# Interface mutations in a minibinder against a Bacteroidota pyrophosphokinase

The target was 2-amino-4-hydroxy-6-hydroxymethyldihydropteridine pyrophosphokinase from Bacteroidota.

Target sequence: MAVTHTTYLLLGSNLGNREALLEQAVQELAGLGKIAALSAVKETEPWGFEEKVPSFLNQAVRLETTLGPEELLQKCLEIEKKLGRQRPENNAQGKSGSNTDSKSGMKAYSSRLIDIDILLFNQLKHKSKQLTIPHPRLRERPFAIALLQEILPKNISLQDFY

Starting binder sequence: MRKKYKETTVGYLLNVIKDGKQNFENFDTLDEILEEVKKYNPDKVEKTKEGLESDKGEFEFKFPKEKGLPKAIEAFRRREFEEIDN

In silico complex, binder last:
């Protein structure tokens, strides 16, 4: 019998049909386990940011899965790639699907069709070259904290993961 | 979602944004969170109820910049899902 894990993910989209992309990402994640909770979808442009970026829609997901954290990361990257590709019909005609896909160190104003971050995985504290849990920027992002609070069980606080 | 899920409301969350800080409080019932919202903006209680009962399950109100007021309040209906076996 496989062990079931509880993980918390942050979805984001600031390009294309943002709401539809979030829905598609949730559907893909449901293929990896059971969706236990969803936050409301939150638009972040009106609040908190001085940067010139397109507004994001964000949503947090509580997922129960048998995948380990590194395998979950690989599946999330696959979903991002699948949903981030533009359909090549007429190819947007000279419109390249060249979204700047920045995973490290680049300025935060890059646009993204879909972004899936692993915020927490069980009570795990983990650091590898490609994966840090709890997510290193979670506590620096008020919108992410708020969305996570919406889906944490009532008797669990964010402090319990640090 | 391809899988079938039963949605259950499991509570309500209030976030009061004041002095650069978020302050979170959970409530078990709609009446409880509406009484708390009333302390910040009695005129928005009905709109908050409507927002929390909608498909989105949320409400946001931003305050004018005035001494003693929060910058914003946000309220959310907390939802959990249970997969229904086919």
């Amino acid at each position: 019998m496989a062990v079931t894990h509880t993980t918390y993910l942050l979805l984001g989209s600031n390009l294309g049909n943002r709401e539809a992309l979030l829905e598609q990402a949730v559907q893909e994640l449901a293929g990896l386990g059971k969706i236990a909770a969803l936050s409301a979808v939150k638009e972040t442009e009106p609040w908190g940011f001085e940067e010139k970026v397109p507004s994001f829609l964000n949503q947090a997901v509580r997922l129960e899965t048998t995948l380990g954290p590194e395998e979950l990361l690989q599946k999330c990257l696959e979903i991002e790639k699948k949903l981030g590709r533009q359909r090549p019909e007429n190819n947007a005609q000279g419109k390249s699907g060249s979204n700047t896909d920045s995973k490290s160190g680049m300025k935060a104003y890059s646009s993204r069709l879909i972004d899936i971050d692993i915020l927490l995985f069980n009570q795990l504290k983990h650091k590898s070259k490609q994966l840090t849990i709890p997510h290193p920027r979670l506590r620096e992002r008020p919108f992410a904290i708020a969305l996570l609070q919406e889906i944490l069980p009532k008797n669990i606080s964010l402090q319990d993961f640090y | 979602m391809r899988k079938k899920y039963k949605e259950t409301t499991v509570g309500y969350l209030l976030n009061v944004i004041k002095d650069g800080k978020q302050n979170f409080e959970n409530f078990d019932t709609l009446d409880e969170i509406l009484e708390e919202v009333k302390k910040y903006n009695p005129d928005k209680v009905e709109k908050t109820k409507e927002g929390l009962e909608s498909d989105k399950g949320e409400f946001e109100f931003k305050f004018p910049k005035e001494k003693g007021l929060p910058k914003a309040i946000e309220a959310f209906r907390r939802r959990e899902f249970e997969e229904i076996d086919n």

All structures and binding outcomes were computational predictions, and none was measured.

## Binder strand 2 and the adjoining loop

The Q22Y variant was predicted to bind far less tightly than its parent, the starting design. On strand 2, binder Q22 had rested against target P142 and hydrogen-bonded to its backbone. With tyrosine, no reliable complex emerged. The bulky ring probably could not reproduce the fit of the slender, flexible glutamine.

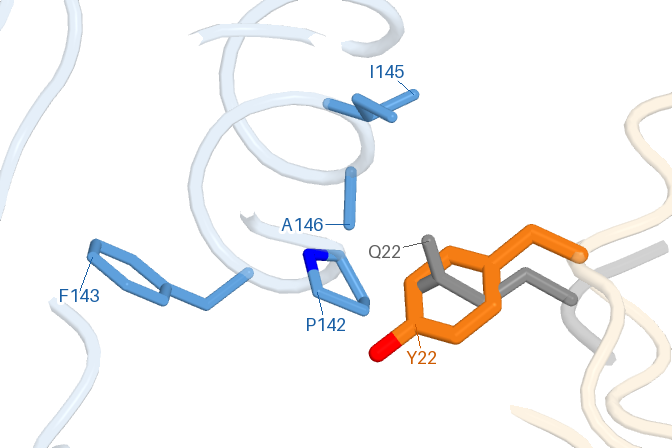
Q22Y near target P142, F143, I145 and A146, with the old side chain in gray, the new one in orange and target residues in blue. Throughout, dashed lines are the polar contacts of just the one model drawn; the text counts only contacts that most of the models share.

D28T was expected to show much weaker binding than the parent. Binder D28, in a loop, had formed a salt bridge with target K154, whereas the variant could not be placed with confidence. Losing the negative charge opposite that lysine was a plausible cause.

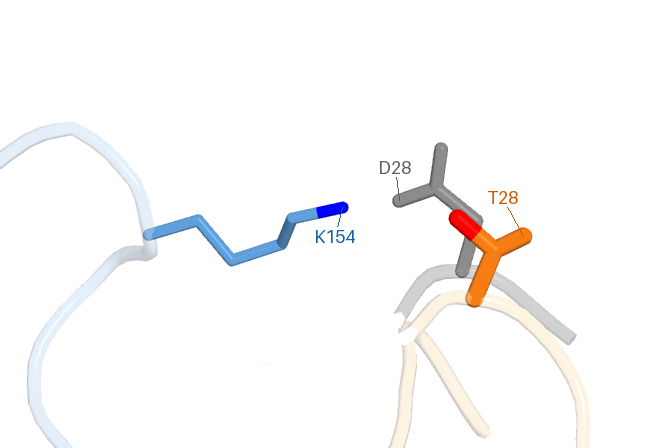
D28T laid onto the parent's pose, beside target K154.

## Binder helix 2 and strands 1 and 2

As modelled, the G51K variant engaged the target far more strongly than the parent did, and it became the new parent. Neither glycine nor lysine at this helix 2 position touched the target consistently, so the contacts did not explain the gain. Lysine favors helices more than glycine does and may have steadied the binder's fold.

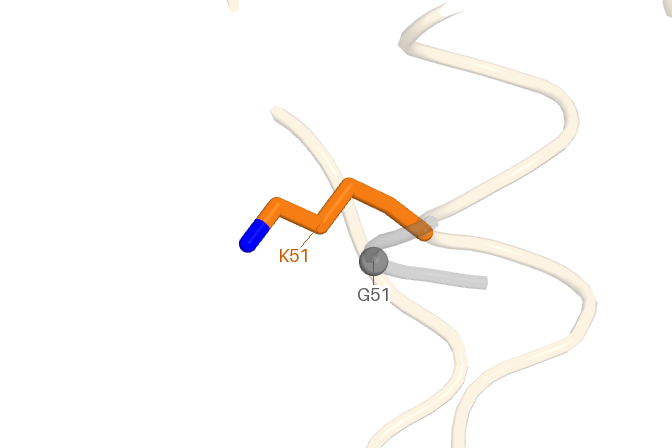
G51K, with no target residue close enough to be drawn.

For this binder, V10L greatly hindered predicted binding. Binder V10, on strand 1, had made a hydrogen bond to target K154 through its backbone, and the variant had no dependable bound arrangement. Leucine offers the same backbone groups, so the effect may have been indirect, through the loss of a β-branched side chain well suited to a strand.

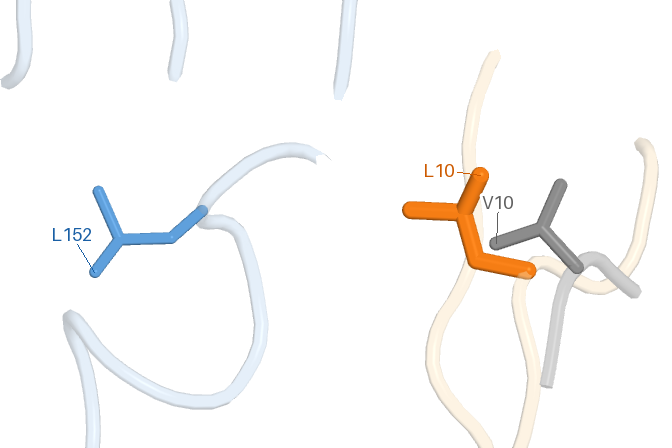
V10L beside target L152.

When Q22I was assessed, the binder fell far below the parent in computed affinity. Binder Q22 had supplied packing and a hydrogen bond at target P142, but the isoleucine variant's placement was uncertain. Isoleucine's side chain cannot hydrogen-bond. Together with Q22Y, this suggested that the site needed the shape and amide group of glutamine more than added hydrophobic surface.

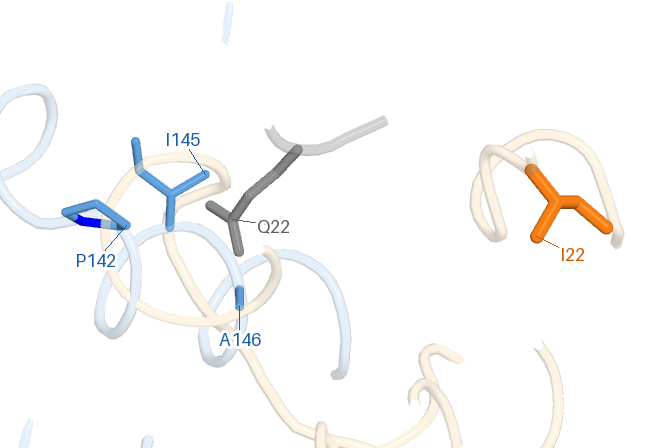
Q22I laid onto the parent's pose, near target P142, I145 and A146.

## Binder strands 4 and 3

The E74D variant was predicted to bind less tightly than the parent. Binder E74, on strand 4, had formed a salt bridge with target K42, while aspartate kept no lasting target contact. Being one methylene shorter, it probably could not reach. Elsewhere, binder R79 gained a hydrogen bond to the backbone of target S39, and binder R78 no longer sat near the like-charged target R62, but these changes did not compensate.

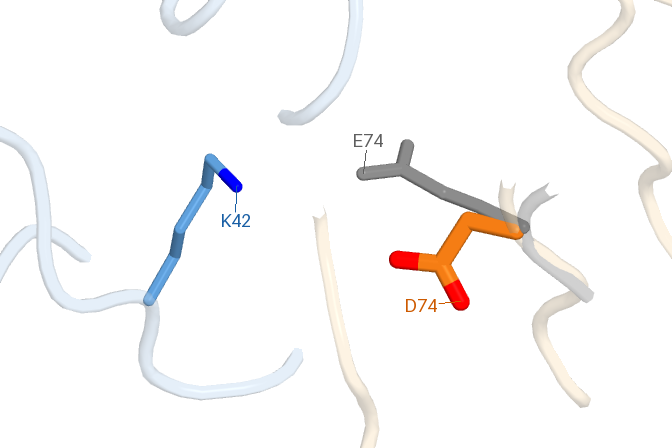
E74D beside target K42.

F76W was expected to show weaker binding than the parent. At this strand 4 position, phenylalanine and tryptophan both lay against target E150, so the contacts left the decline unexplained. The larger indole may have fitted the available space less well.

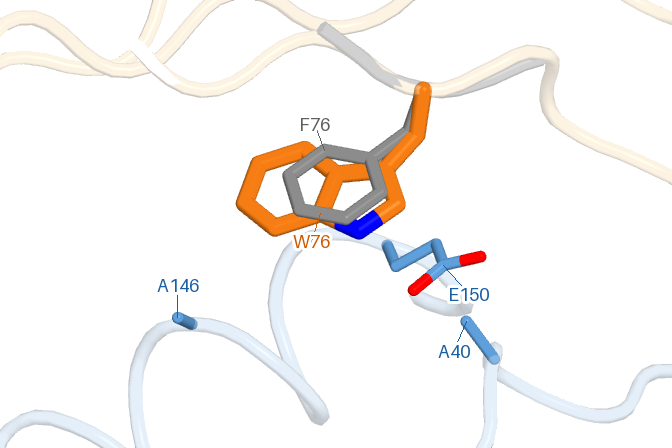
F76W near target A40, A146 and E150.

In the model, the F76Y variant engaged the target far less strongly than the parent did. Tyrosine retained the packing against target E150 and added a hydrogen bond to target K42, which gave no evident reason for the loss. The hydroxyl may have cost more to strip of water and accommodate than its bond returned.

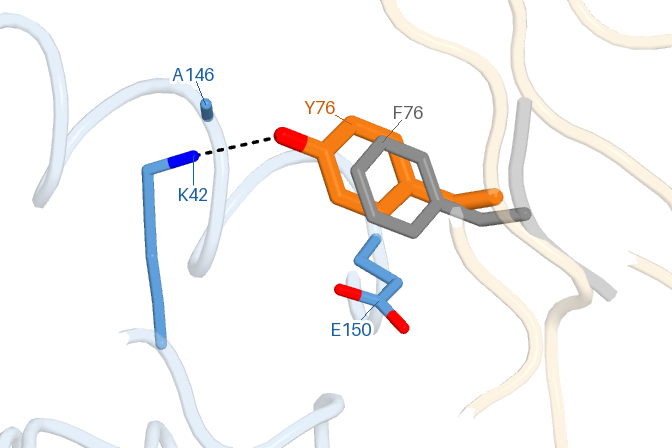
F76Y near target K42, A146 and E150.

R78M severely hindered predicted binding. Binder R78, on strand 4, had donated hydrogen bonds to the backbone of target E150 and L152, despite lying near the positive target R62. The methionine variant gave no trustworthy pose. Its side chain could not donate such bonds, which apparently mattered more than relief from charge repulsion.

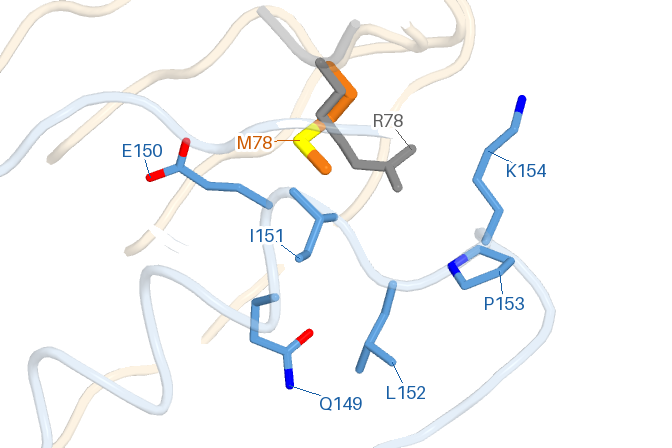
R78M laid onto the parent's pose, near target Q149, E150, I151, L152, P153 and K154.

On assessment, F76H outperformed the parent in predicted binding and was carried forward alongside G51K. Histidine preserved phenylalanine's packing against target E150 and also hydrogen-bonded to that residue. Given the tryptophan and tyrosine results, the site seemed to prefer a compact ring with a polar group placed to meet the glutamate.

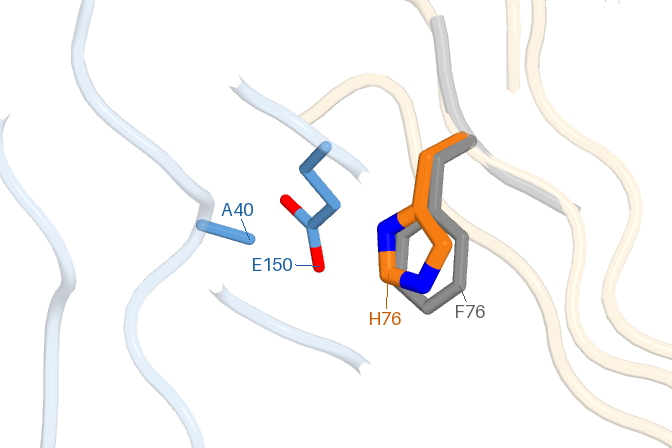
F76H near target A40 and E150.

The E58L variant was predicted to bind more tightly than the parent, and the mutation joined G51K and F76H. On strand 3, binder E58 had only grazed target A40 and V41, whereas leucine settled against target A40 and K42. Binder E60 also gained a salt bridge with target K42, and binder R78 gained packing against target E150. Leucine probably suited the alanine methyl group and the lysine's aliphatic stem, while leaving the lysine's charge available to a neighboring acid.

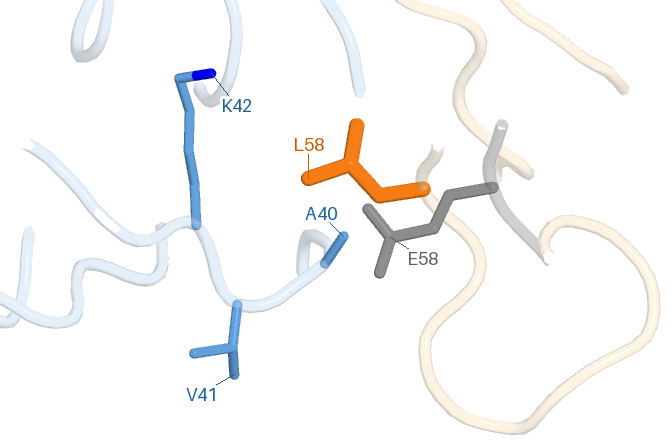
E58L near target A40, V41 and K42.

## Binder strands 1 and 4 and the loops

L13F was expected to show weaker binding than the parent. On strand 1, both leucine and phenylalanine lay against target Q149 and E150, and in the variant binder R78 added a hydrogen bond to the backbone of target Q149. These contacts did not account for the decline, although a rigid ring may have matched the surface less closely.

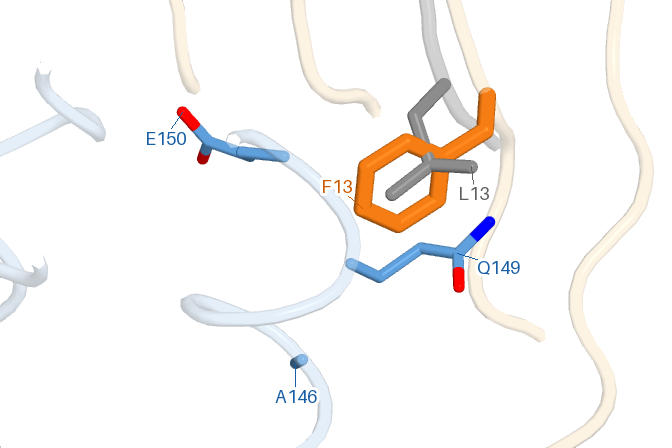
L13F near target A146, Q149 and E150.

As computed, the R79H variant engaged the target less strongly than the parent did. Binder R79, on strand 4, had lightly brushed target A37, L38, S39, A40 and E150. Histidine instead hydrogen-bonded to the backbone of target L38. Arginine's reach, or its positive charge near target E150, may have been worth more than the new bond.

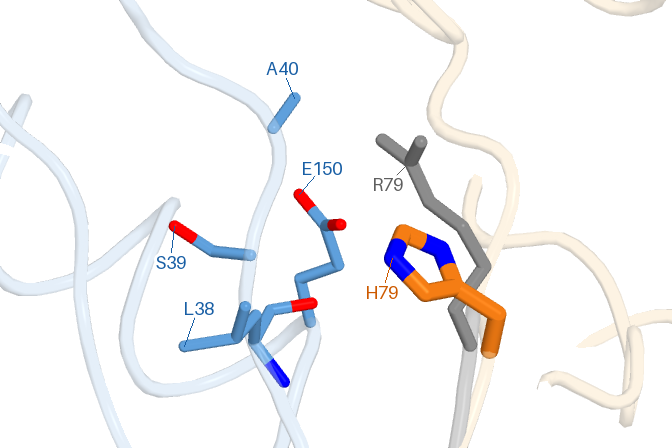
R79H near target L38, S39, A40 and E150.

For this binder, R2T was roughly neutral for predicted binding and was not adopted. Binder R2, in the N-terminal loop, had made only glancing contact with target Q27, and threonine made no persistent contact. Binder R78 also came near the like-charged target K154, without an evident penalty. Position 2 seemed to contribute little.

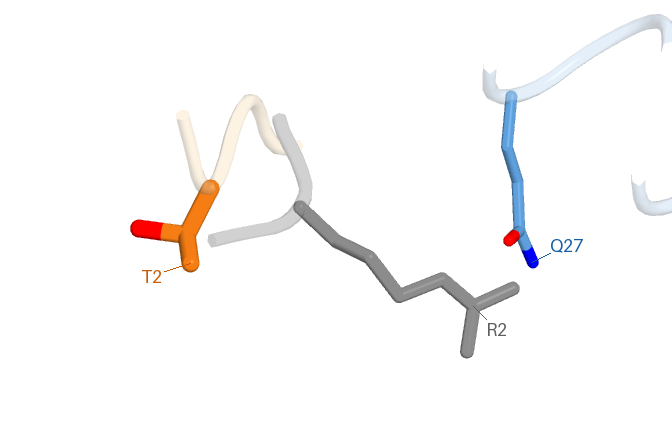
R2T beside target Q27.

When L13T was assessed, the binder greatly underperformed the parent in modelled binding. Threonine lost the packing that binder L13 had made against target Q149 and E150. A new hydrogen bond from binder R78 to the backbone of target Q149 did not offset this. Taken with L13F, the result pointed to a medium-sized aliphatic side chain, threonine probably being too short and polar.

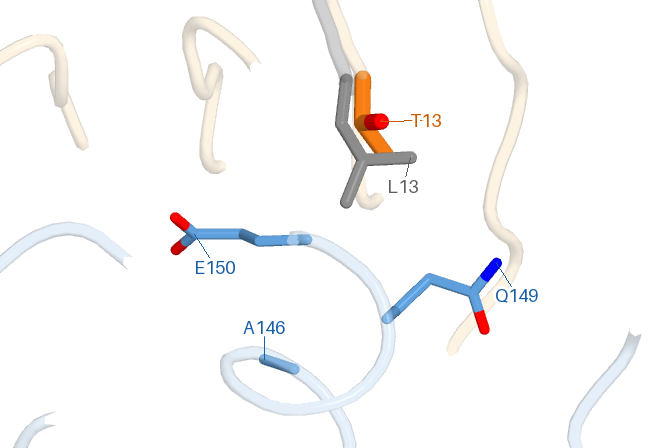
L13T near target A146, Q149 and E150.

The N15M variant was predicted to bind about as well as the parent, which was retained. At this strand 1 position, asparagine and methionine each only skimmed target A146. Binder Q22 picked up packing against target I145, with no clear benefit. Position 15 probably lay too near the interface's edge for added hydrophobicity to matter.

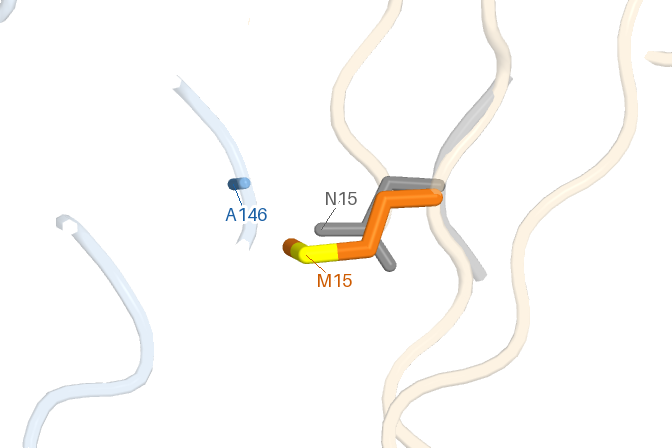
N15M beside target A146.

D28P was expected to show far weaker binding than the parent. Binder D28 had paired with target K154, and the proline variant found no well-defined position on the target. Proline may have distorted the loop, but the similar result with threonine made loss of the carboxylate the simpler explanation.

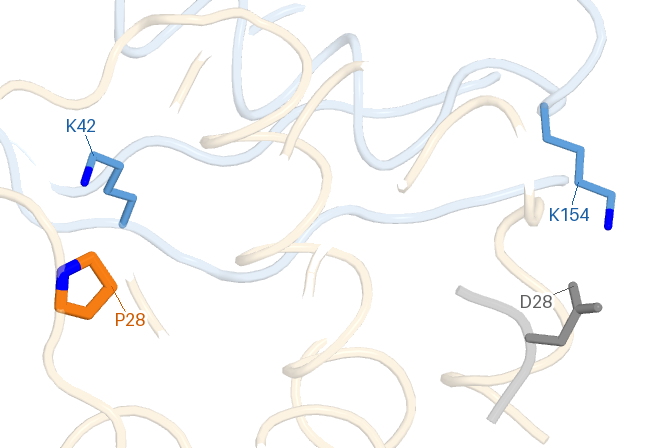
D28P laid onto the parent's pose, near target K42 and K154.

## The interface as a whole

The best design was G51K/E58L/F76H. It had a confidently modelled interface and was predicted to bind far better than the starting design.

Final binder sequence: MRKKYKETTVGYLLNVIKDGKQNFENFDTLDEILEEVKKYNPDKVEKTKEKLESDKGLFEFKFPKEKGLPKAIEAHRRREFEEIDN

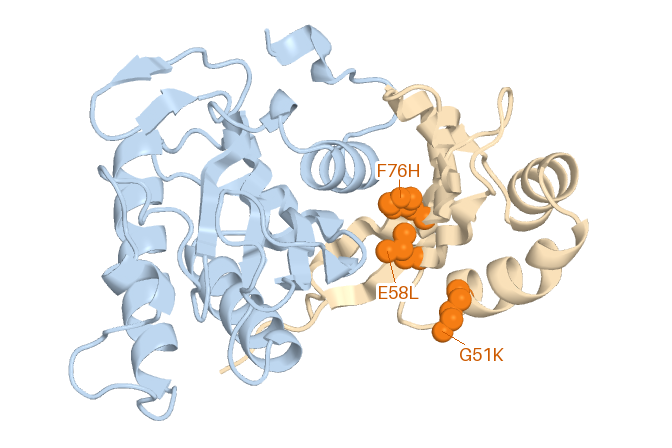
The whole final complex, with the target in pale blue, the binder in pale orange and the side chains changed by G51K/E58L/F76H as orange spheres.

Along the target segment from P142 to K154, the predictions favored closely sized side chains and well-placed polar groups. On the binder, these were glutamine at 22 for the backbone of target P142, leucine at 13 against target Q149 and E150, histidine at 76 for target E150, arginine at 78 for the backbone of target E150 and L152, and aspartate at 28 opposite target K154. Around target A40 and K42, they favored leucine at binder position 58, with glutamates at 60 and 74 reaching the lysine. Away from the packed surface, binder lysine 51 was preferred to glycine, and valine 10 to leucine.

Other binder residues supported the modelled interface but were never varied. Binder K3 hydrogen-bonded to the backbone of target A30 and G33, and binder Y5 to that of target I35. Binder F24 covered target I145, A146 and Q149, binder E80 paired with target R62, and binder F81 lay along target A36 to L38.

The predictions disfavored replacing the binder's polar anchors at 22, 28 and 78, shortening the acid at 74, enlarging the ring at 76, exchanging arginine 79 for histidine, and making position 13 either aromatic or small and polar. An added hydrogen bond was not sufficient by itself, and the interface mutations that improved predicted binding kept or extended the packing while preserving these anchors.